A binder for the outside of a helical bundle has to deal with greasy and polar chemistry side by side. On this target, a four-helix bundle copper-binding protein, exposed leucines lie among threonines, glutamines and charged side chains. The problem is to cover the hydrocarbon without leaving the polar groups short of partners.

The target sequence is: MINTEFSKCISACTNCSLICTECATSCLKEKDLEMMRECIQRCLECADICQLCVRMQQHNSPFLKEICELCAKICEYCAEECEKHSHDHCKKCAEACRQCAEECRKIAM

The starting design, an 80-residue minibinder, is: QYTFKQFKKNTLETINILKKMKKDGMDDKLYQFYKKVGLKMVLNRIFLFYMSKIEKGDDSEDDNRKAPKLLKKVKKFFFN

Structure prediction before any mutation:
Amino acid sequence: MINTEFSKCISACTNCSLICTECATSCLKEKDLEMMRECIQRCLECADICQLCVRMQQHNSPFLKEICELCAKICEYCAEECEKHSHDHCKKCAEACRQCAEECRKIAM
Amino acid sequence: QYTFKQFKKNTLETINILKKMKKDGMDDKLYQFYKKVGLKMVLNRIFLFYMSKIEKGDDSEDDNRKAPKLLKKVKKFFFN
């Protein structure tokens, strides 16, 4: 049943979008904003693509493979930046991004 | 899974952070950059809140009454 794969991907993307949005918010509270600037930008971009990916899956878009492939790439790109930082919110965000990328790649296959 | 309490708390926090940046004399171009970032964060929360509300069928009358007040505050800060 294909529905189980869509459910996992939708759940992962929804969770990733939330965690990335709040990671970016937590970055605004950090003392060194310049150090966190790239992380903020990547987190918001990741949240955007995850939200779109959820919507396209809900509508069973014919472009789902393409958007999920892009979503996985953007999530990995975000995780790479978040992993450079020792803050707990960055570690949590990187984990969510890599998990989301894994689920999106399953859909893109 | 995203509650109105979380939505309101985090949105007001974002606005307060931006107000402090301006009060502390942040360069205007840099301030405008973070104001756009803050608006994006709020828009993401709006999406997540209403998405969660629709999926759960949660039509809390209290949230419906309080959410417009919060959104009016958001509009006033970012667009006025």

Every structure and every effect on binding described here comes from computation, with nothing measured at the bench. Each round alters the reference, meaning the best design so far, and is judged against it.

Round 1 makes the change p.Ile17Ala in the binder's first helix, and predicted affinity falls. Ile17 rests against the target's Leu28 and Lys29, which a methyl group would struggle to reach. The variant cannot be placed reliably on the target, so lost packing is only an inference.

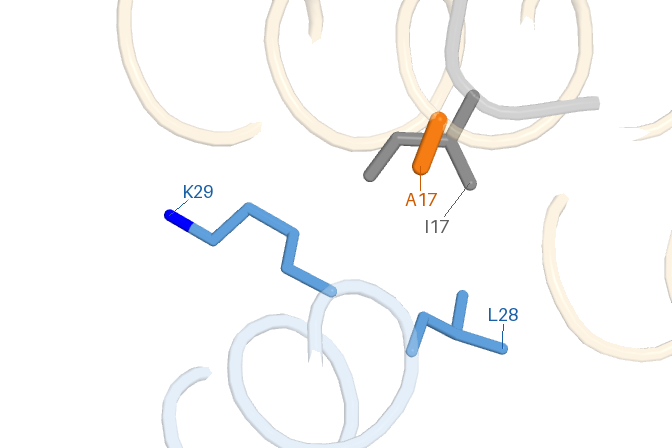
The change p.Ile17Ala near Leu28 and Lys29, with the old side chain gray, the new one orange and target residues blue. Each close-up shows one of several predicted models, with close polar atoms joined by dashes; the discussion ignores those that don't recur across predictions.

In round 2, p.Leu48Arg + p.Glu55Thr in the second helix scores far below the reference. Leu48 lies against the target's Ser17 and Leu18, while Glu55 hydrogen-bonds to its Gln58. Both interactions may suffer, but there is no dependable model of the new complex, and the blame cannot be divided.

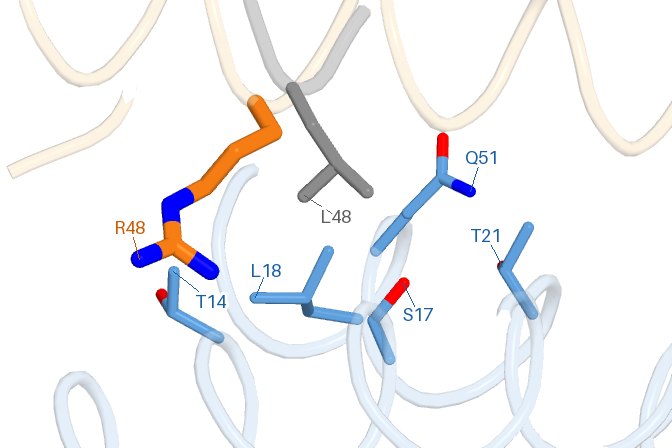
The change p.Leu48Arg among target residues Thr14, Ser17, Leu18, Thr21 and Gln51.

With p.Arg45Val in round 3, predicted binding is weaker. Arg45, on the second helix, forms a salt bridge with the target's Glu22 and a hydrogen bond with its Thr25. Valine can make neither and may be too short to compensate by packing, though its position is uncertain.

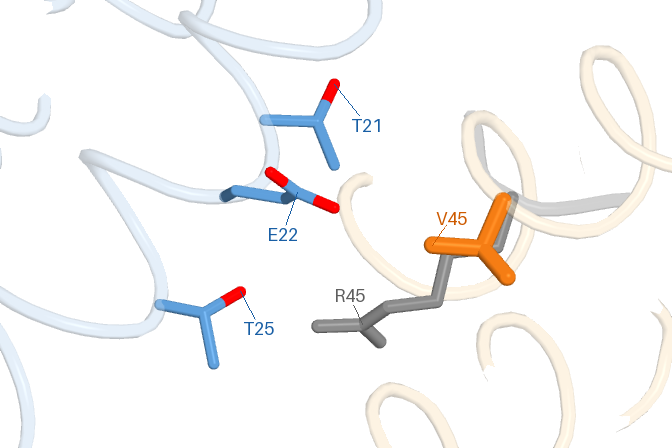
The change p.Arg45Val beside target residues Thr21, Glu22 and Thr25.

Round 4 tries p.Thr14Asn + p.Asn44Glu, and predicted affinity falls sharply. The binder's Thr14 only grazes target Thr25, whereas its Asn44 both touches and hydrogen-bonds to target Thr21. That makes the longer, charged glutamate the likelier culprit, but neither change is tested alone and no trustworthy pose emerges.

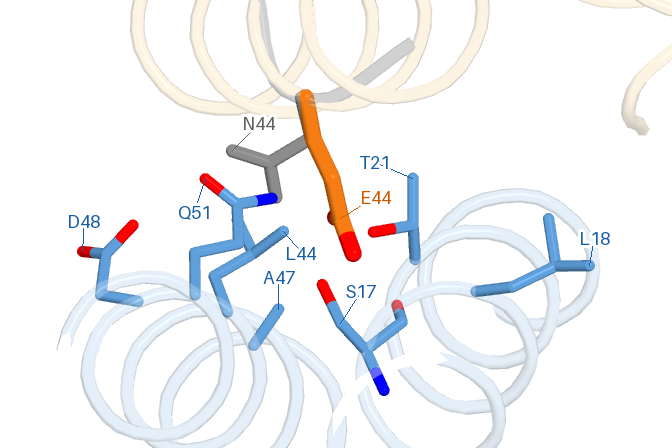
The change p.Asn44Glu, overlaid on the earlier design's pose, near target residues including Thr21, Asp48 and Gln51.

Round 5 brings p.Phe47Tyr + p.Leu48His to the second helix, and the pair scores above the reference. Phe47 leans on the target's Gln51 and Arg55, and tyrosine keeps the Gln51 contact. His48 covers target Ser17 and Leu18 as leucine does, but also reaches Thr14 and hydrogen-bonds to Ser17 and the Leu18 backbone. These additions plausibly outweigh the loss of the bond from binder Glu55 to target Gln58, although neither change can claim the credit alone. Both are carried forward.

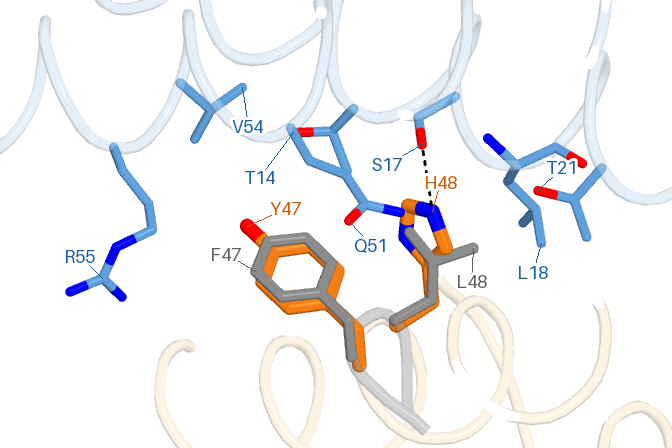
The changes p.Phe47Tyr + p.Leu48His with target residues including Ser17, Leu18, Gln51 and Arg55.

Predicted affinity falls with p.Tyr34Phe in round 6. Either ring, projecting from the second helix, sits against the target's Leu28 and Leu33, and binder Val37 even gains packing on target Ile40 and Leu44. The contacts do not explain why the hydroxyl matters.

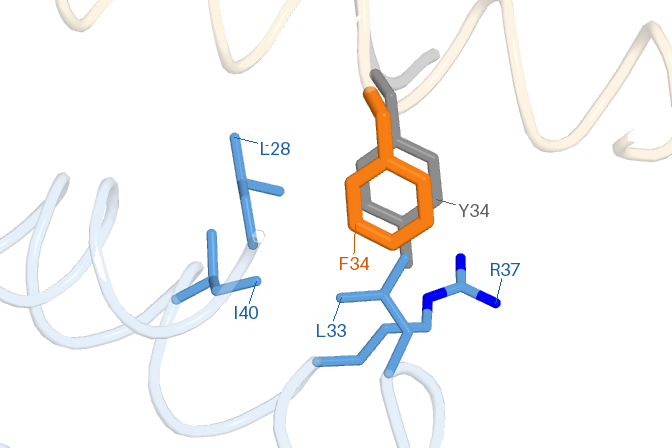
The change p.Tyr34Phe beside target residues Leu28, Leu33, Arg37 and Ile40.

Round 7 applies p.Ile17Ala to the current reference, and predicted binding is stronger. Alanine gives up isoleucine's contact with target Lys29 and only brushes Leu28, but the binder's Met21 now settles against target Leu33. A smaller side chain may let the first helix sit differently. The same change loses in round 1, so its effect seems to depend on the rest of the interface, here altered at binder positions 47 and 48. Ala17 stays.

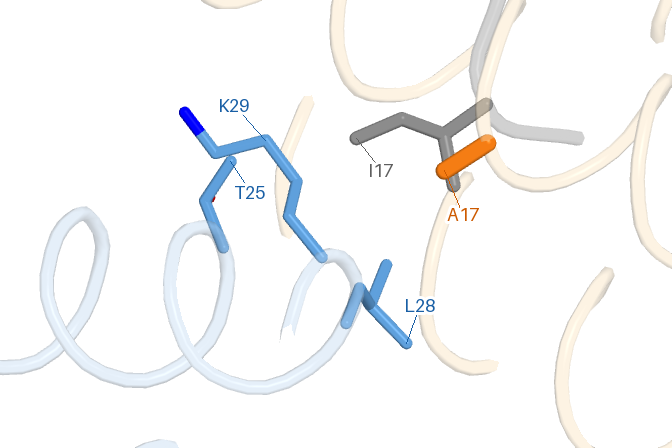
The change p.Ile17Ala with target residues Thr25, Leu28 and Lys29.

In round 8, p.Val37Leu scores far above the reference. Valine, on the second helix, by now makes only glancing contact with the target's Ile40 and Leu44. Leucine reaches one carbon further and packs against Leu44. Binder Met41 also gains contact with that residue, and Ala17 closes on target Leu28, suggesting a snugger fit across the hydrophobic patch. Leu37 joins the reference.

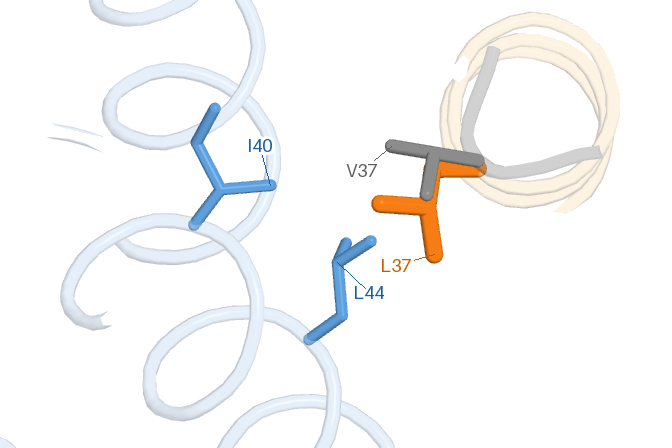
The change p.Val37Leu facing target residues Ile40 and Leu44.

Round 9, p.Leu30Asp, leaves predicted affinity about where it is. Leu30 hardly reaches the target's Arg37, and aspartate finds no lasting contact despite its complementary charge. The position appears too peripheral to matter much, and leucine remains.

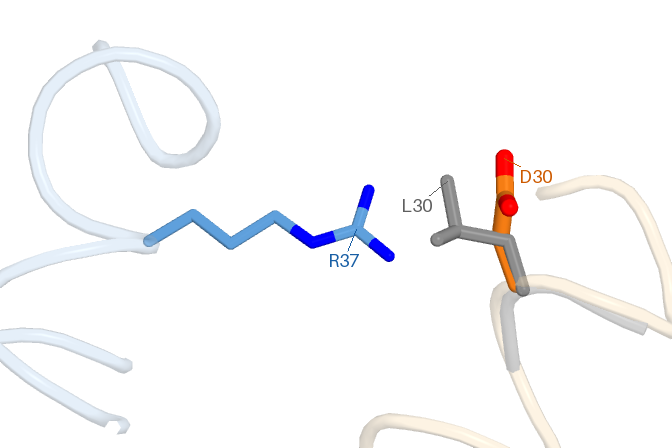
The change p.Leu30Asp near target residue Arg37.

For p.Met41Ile in round 10, predicted binding is weaker. Methionine stretches from the second helix across the target's Ala24, Thr25, Leu28 and Leu44, and isoleucine keeps all but Thr25. Binder Thr14 gains a hydrogen bond to that threonine, while Glu13 stops packing against target Lys29. A flexible, unbranched chain probably follows this surface better.

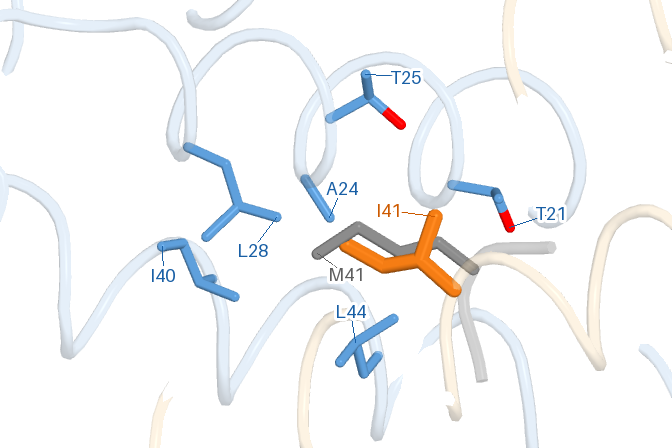
The change p.Met41Ile among target residues including Ala24, Thr25, Leu28 and Leu44.

Round 11 puts p.Tyr2His in the binder's N-terminal loop and scores about level with the reference. Histidine preserves the contact with target Leu18 but drops tyrosine's hydrogen bond to Glu22, which therefore seems to contribute little. The reference keeps Tyr2.

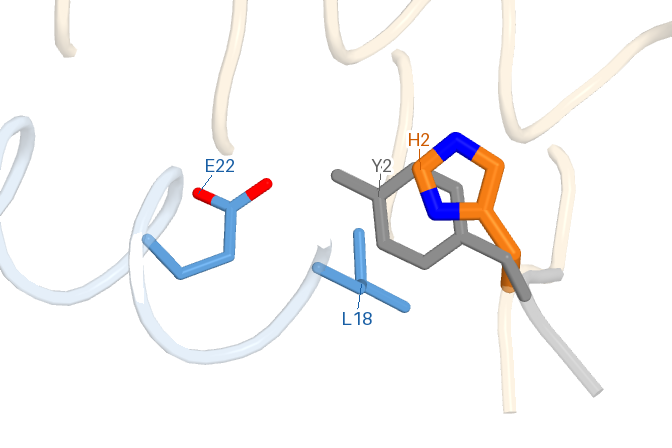
The change p.Tyr2His beside target residues Leu18 and Glu22.

With p.Tyr34Glu in round 12, predicted affinity falls steeply. Tyrosine's ring covers the target's Leu28 and Leu33, where a carboxylate would have to shed water without gaining a polar partner. That mismatch is a reasonable explanation, although the variant has no reliable pose to confirm it.

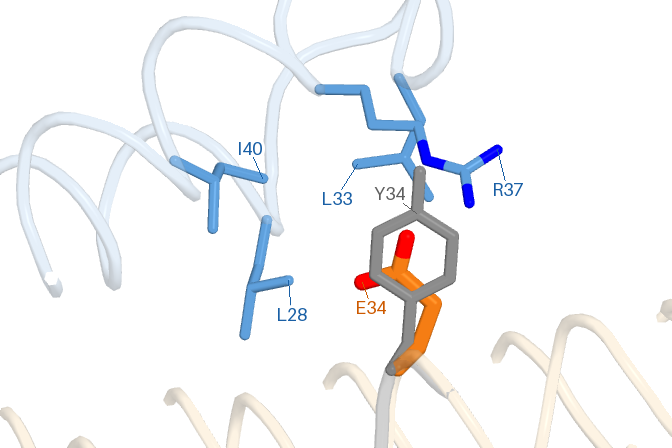
The change p.Tyr34Glu, overlaid on the earlier design's pose, with target residues Leu28, Leu33, Arg37 and Ile40.

Round 13 tests p.Lys40His, which scores far below the reference. From the second helix, lysine lays its hydrocarbon stem on target Leu44 and forms a salt bridge with Asp48. Histidine touches both and hydrogen-bonds to Asp48, but the salt bridge goes, as does binder Glu13's packing on target Lys29. Histidine is mostly uncharged at neutral pH, so the missing charge pair is the likely cost.

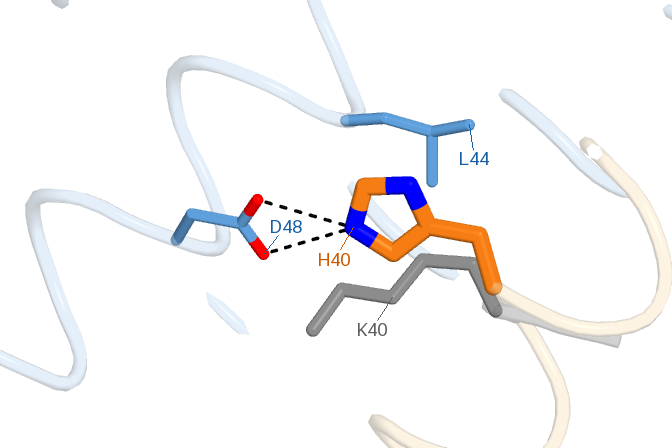
The change p.Lys40His facing target residues Leu44 and Asp48.

In round 14 the change is p.Arg45Leu, and predicted affinity rises. Arginine's polar links to the target's Glu22 and Thr25 give way to packing against Thr21. Threonine offers a methyl group as well as a hydroxyl, and leucine may cover it without arginine's cost of leaving water. The valine of round 3 perhaps falls short of it, though that test uses a different reference. Leu45 is carried forward.

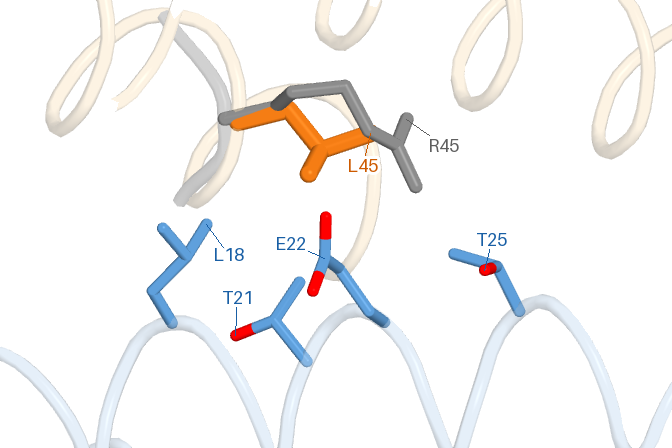
The change p.Arg45Leu with target residues Leu18, Thr21, Glu22 and Thr25.

Round 15 combines p.Tyr2His + p.Leu45Lys, and predicted binding is much weaker. In the reference, Tyr2 touches target Leu18 and Leu45 touches target Thr21; where their replacements sit is uncertain. The neutral result of round 11 points suspicion at lysine without proving it responsible. Since arginine is workable at this position, charge alone is unlikely to be the explanation.

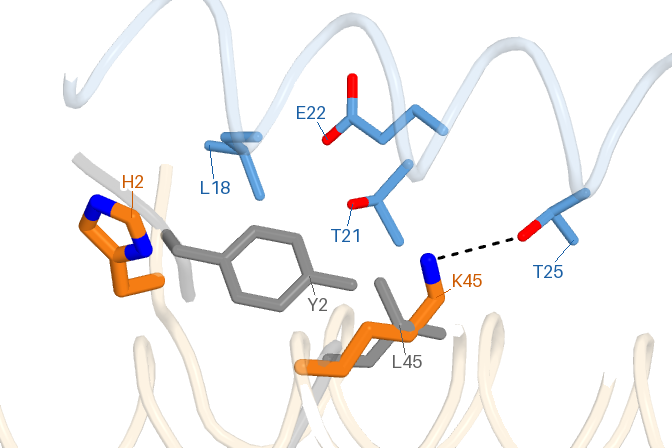
The changes p.Tyr2His + p.Leu45Lys near target residues Leu18, Thr21, Glu22 and Thr25.

Round 16 makes p.Pro68Ile in the third helix, with essentially no change in predicted affinity. Neither residue keeps up any contact with the target. A hydrogen bond appears between binder Tyr47 and target Gln51 to no evident benefit, and proline stays.

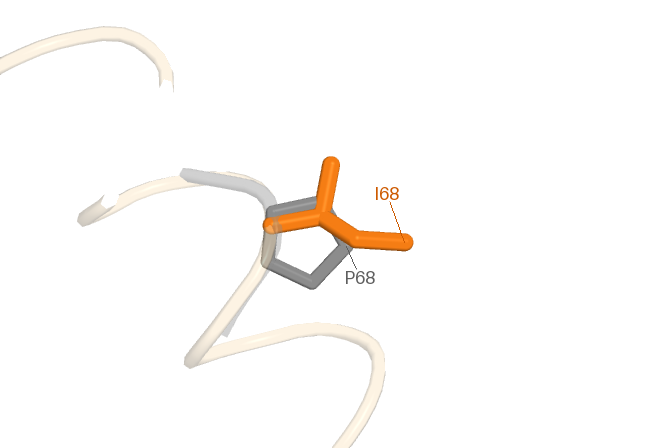
The change p.Pro68Ile, with no target residue near enough to draw.

The best design overall is the reference from round 14, which scores far above the start and carries p.Ile17Ala + p.Val37Leu + p.Arg45Leu + p.Phe47Tyr + p.Leu48His. Its interface is modelled with confidence.

Its sequence is: QYTFKQFKKNTLETINALKKMKKDGMDDKLYQFYKKLGLKMVLNLIYHFYMSKIEKGDDSEDDNRKAPKLLKKVKKFFFN

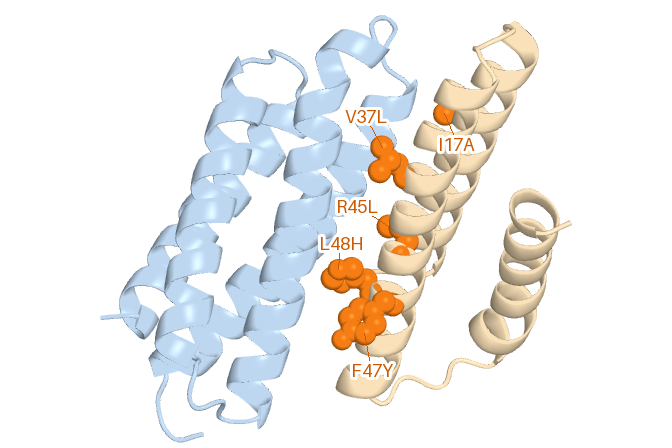
The final complex, with the target pale blue, the binder pale orange and side chains that differ from the start as orange spheres.

The predictions favor a binder whose second helix carries the interface, with hydrophobic side chains long enough to reach the target. They prefer leucine at 37 against target Leu44, flexible methionine at 41 spanning Ala24, Thr25, Leu28 and Leu44, leucine at 45 against Thr21, and tyrosine at 34 against Leu33. On the first helix, a small Ala17 is favored once Tyr47 and His48 are present, with Met21 covering the target's Leu28 and Leu33.

Around that core, the favored design matches polar groups to partners. Binder Lys40 pairs with target Asp48, Asn44 bonds to target Thr21, and Tyr47 and His48, tested only together, bond to the target's Arg55, Ser17, Gln51 and Leu18 backbone. The predictions argue against glutamate or phenylalanine at binder position 34, histidine at 40, the beta-branched residues tried at 37, 41 and 45, and probably glutamate at 44 and lysine at 45. The single changes tried at binder positions 2, 30 and 68 make little difference to predicted binding.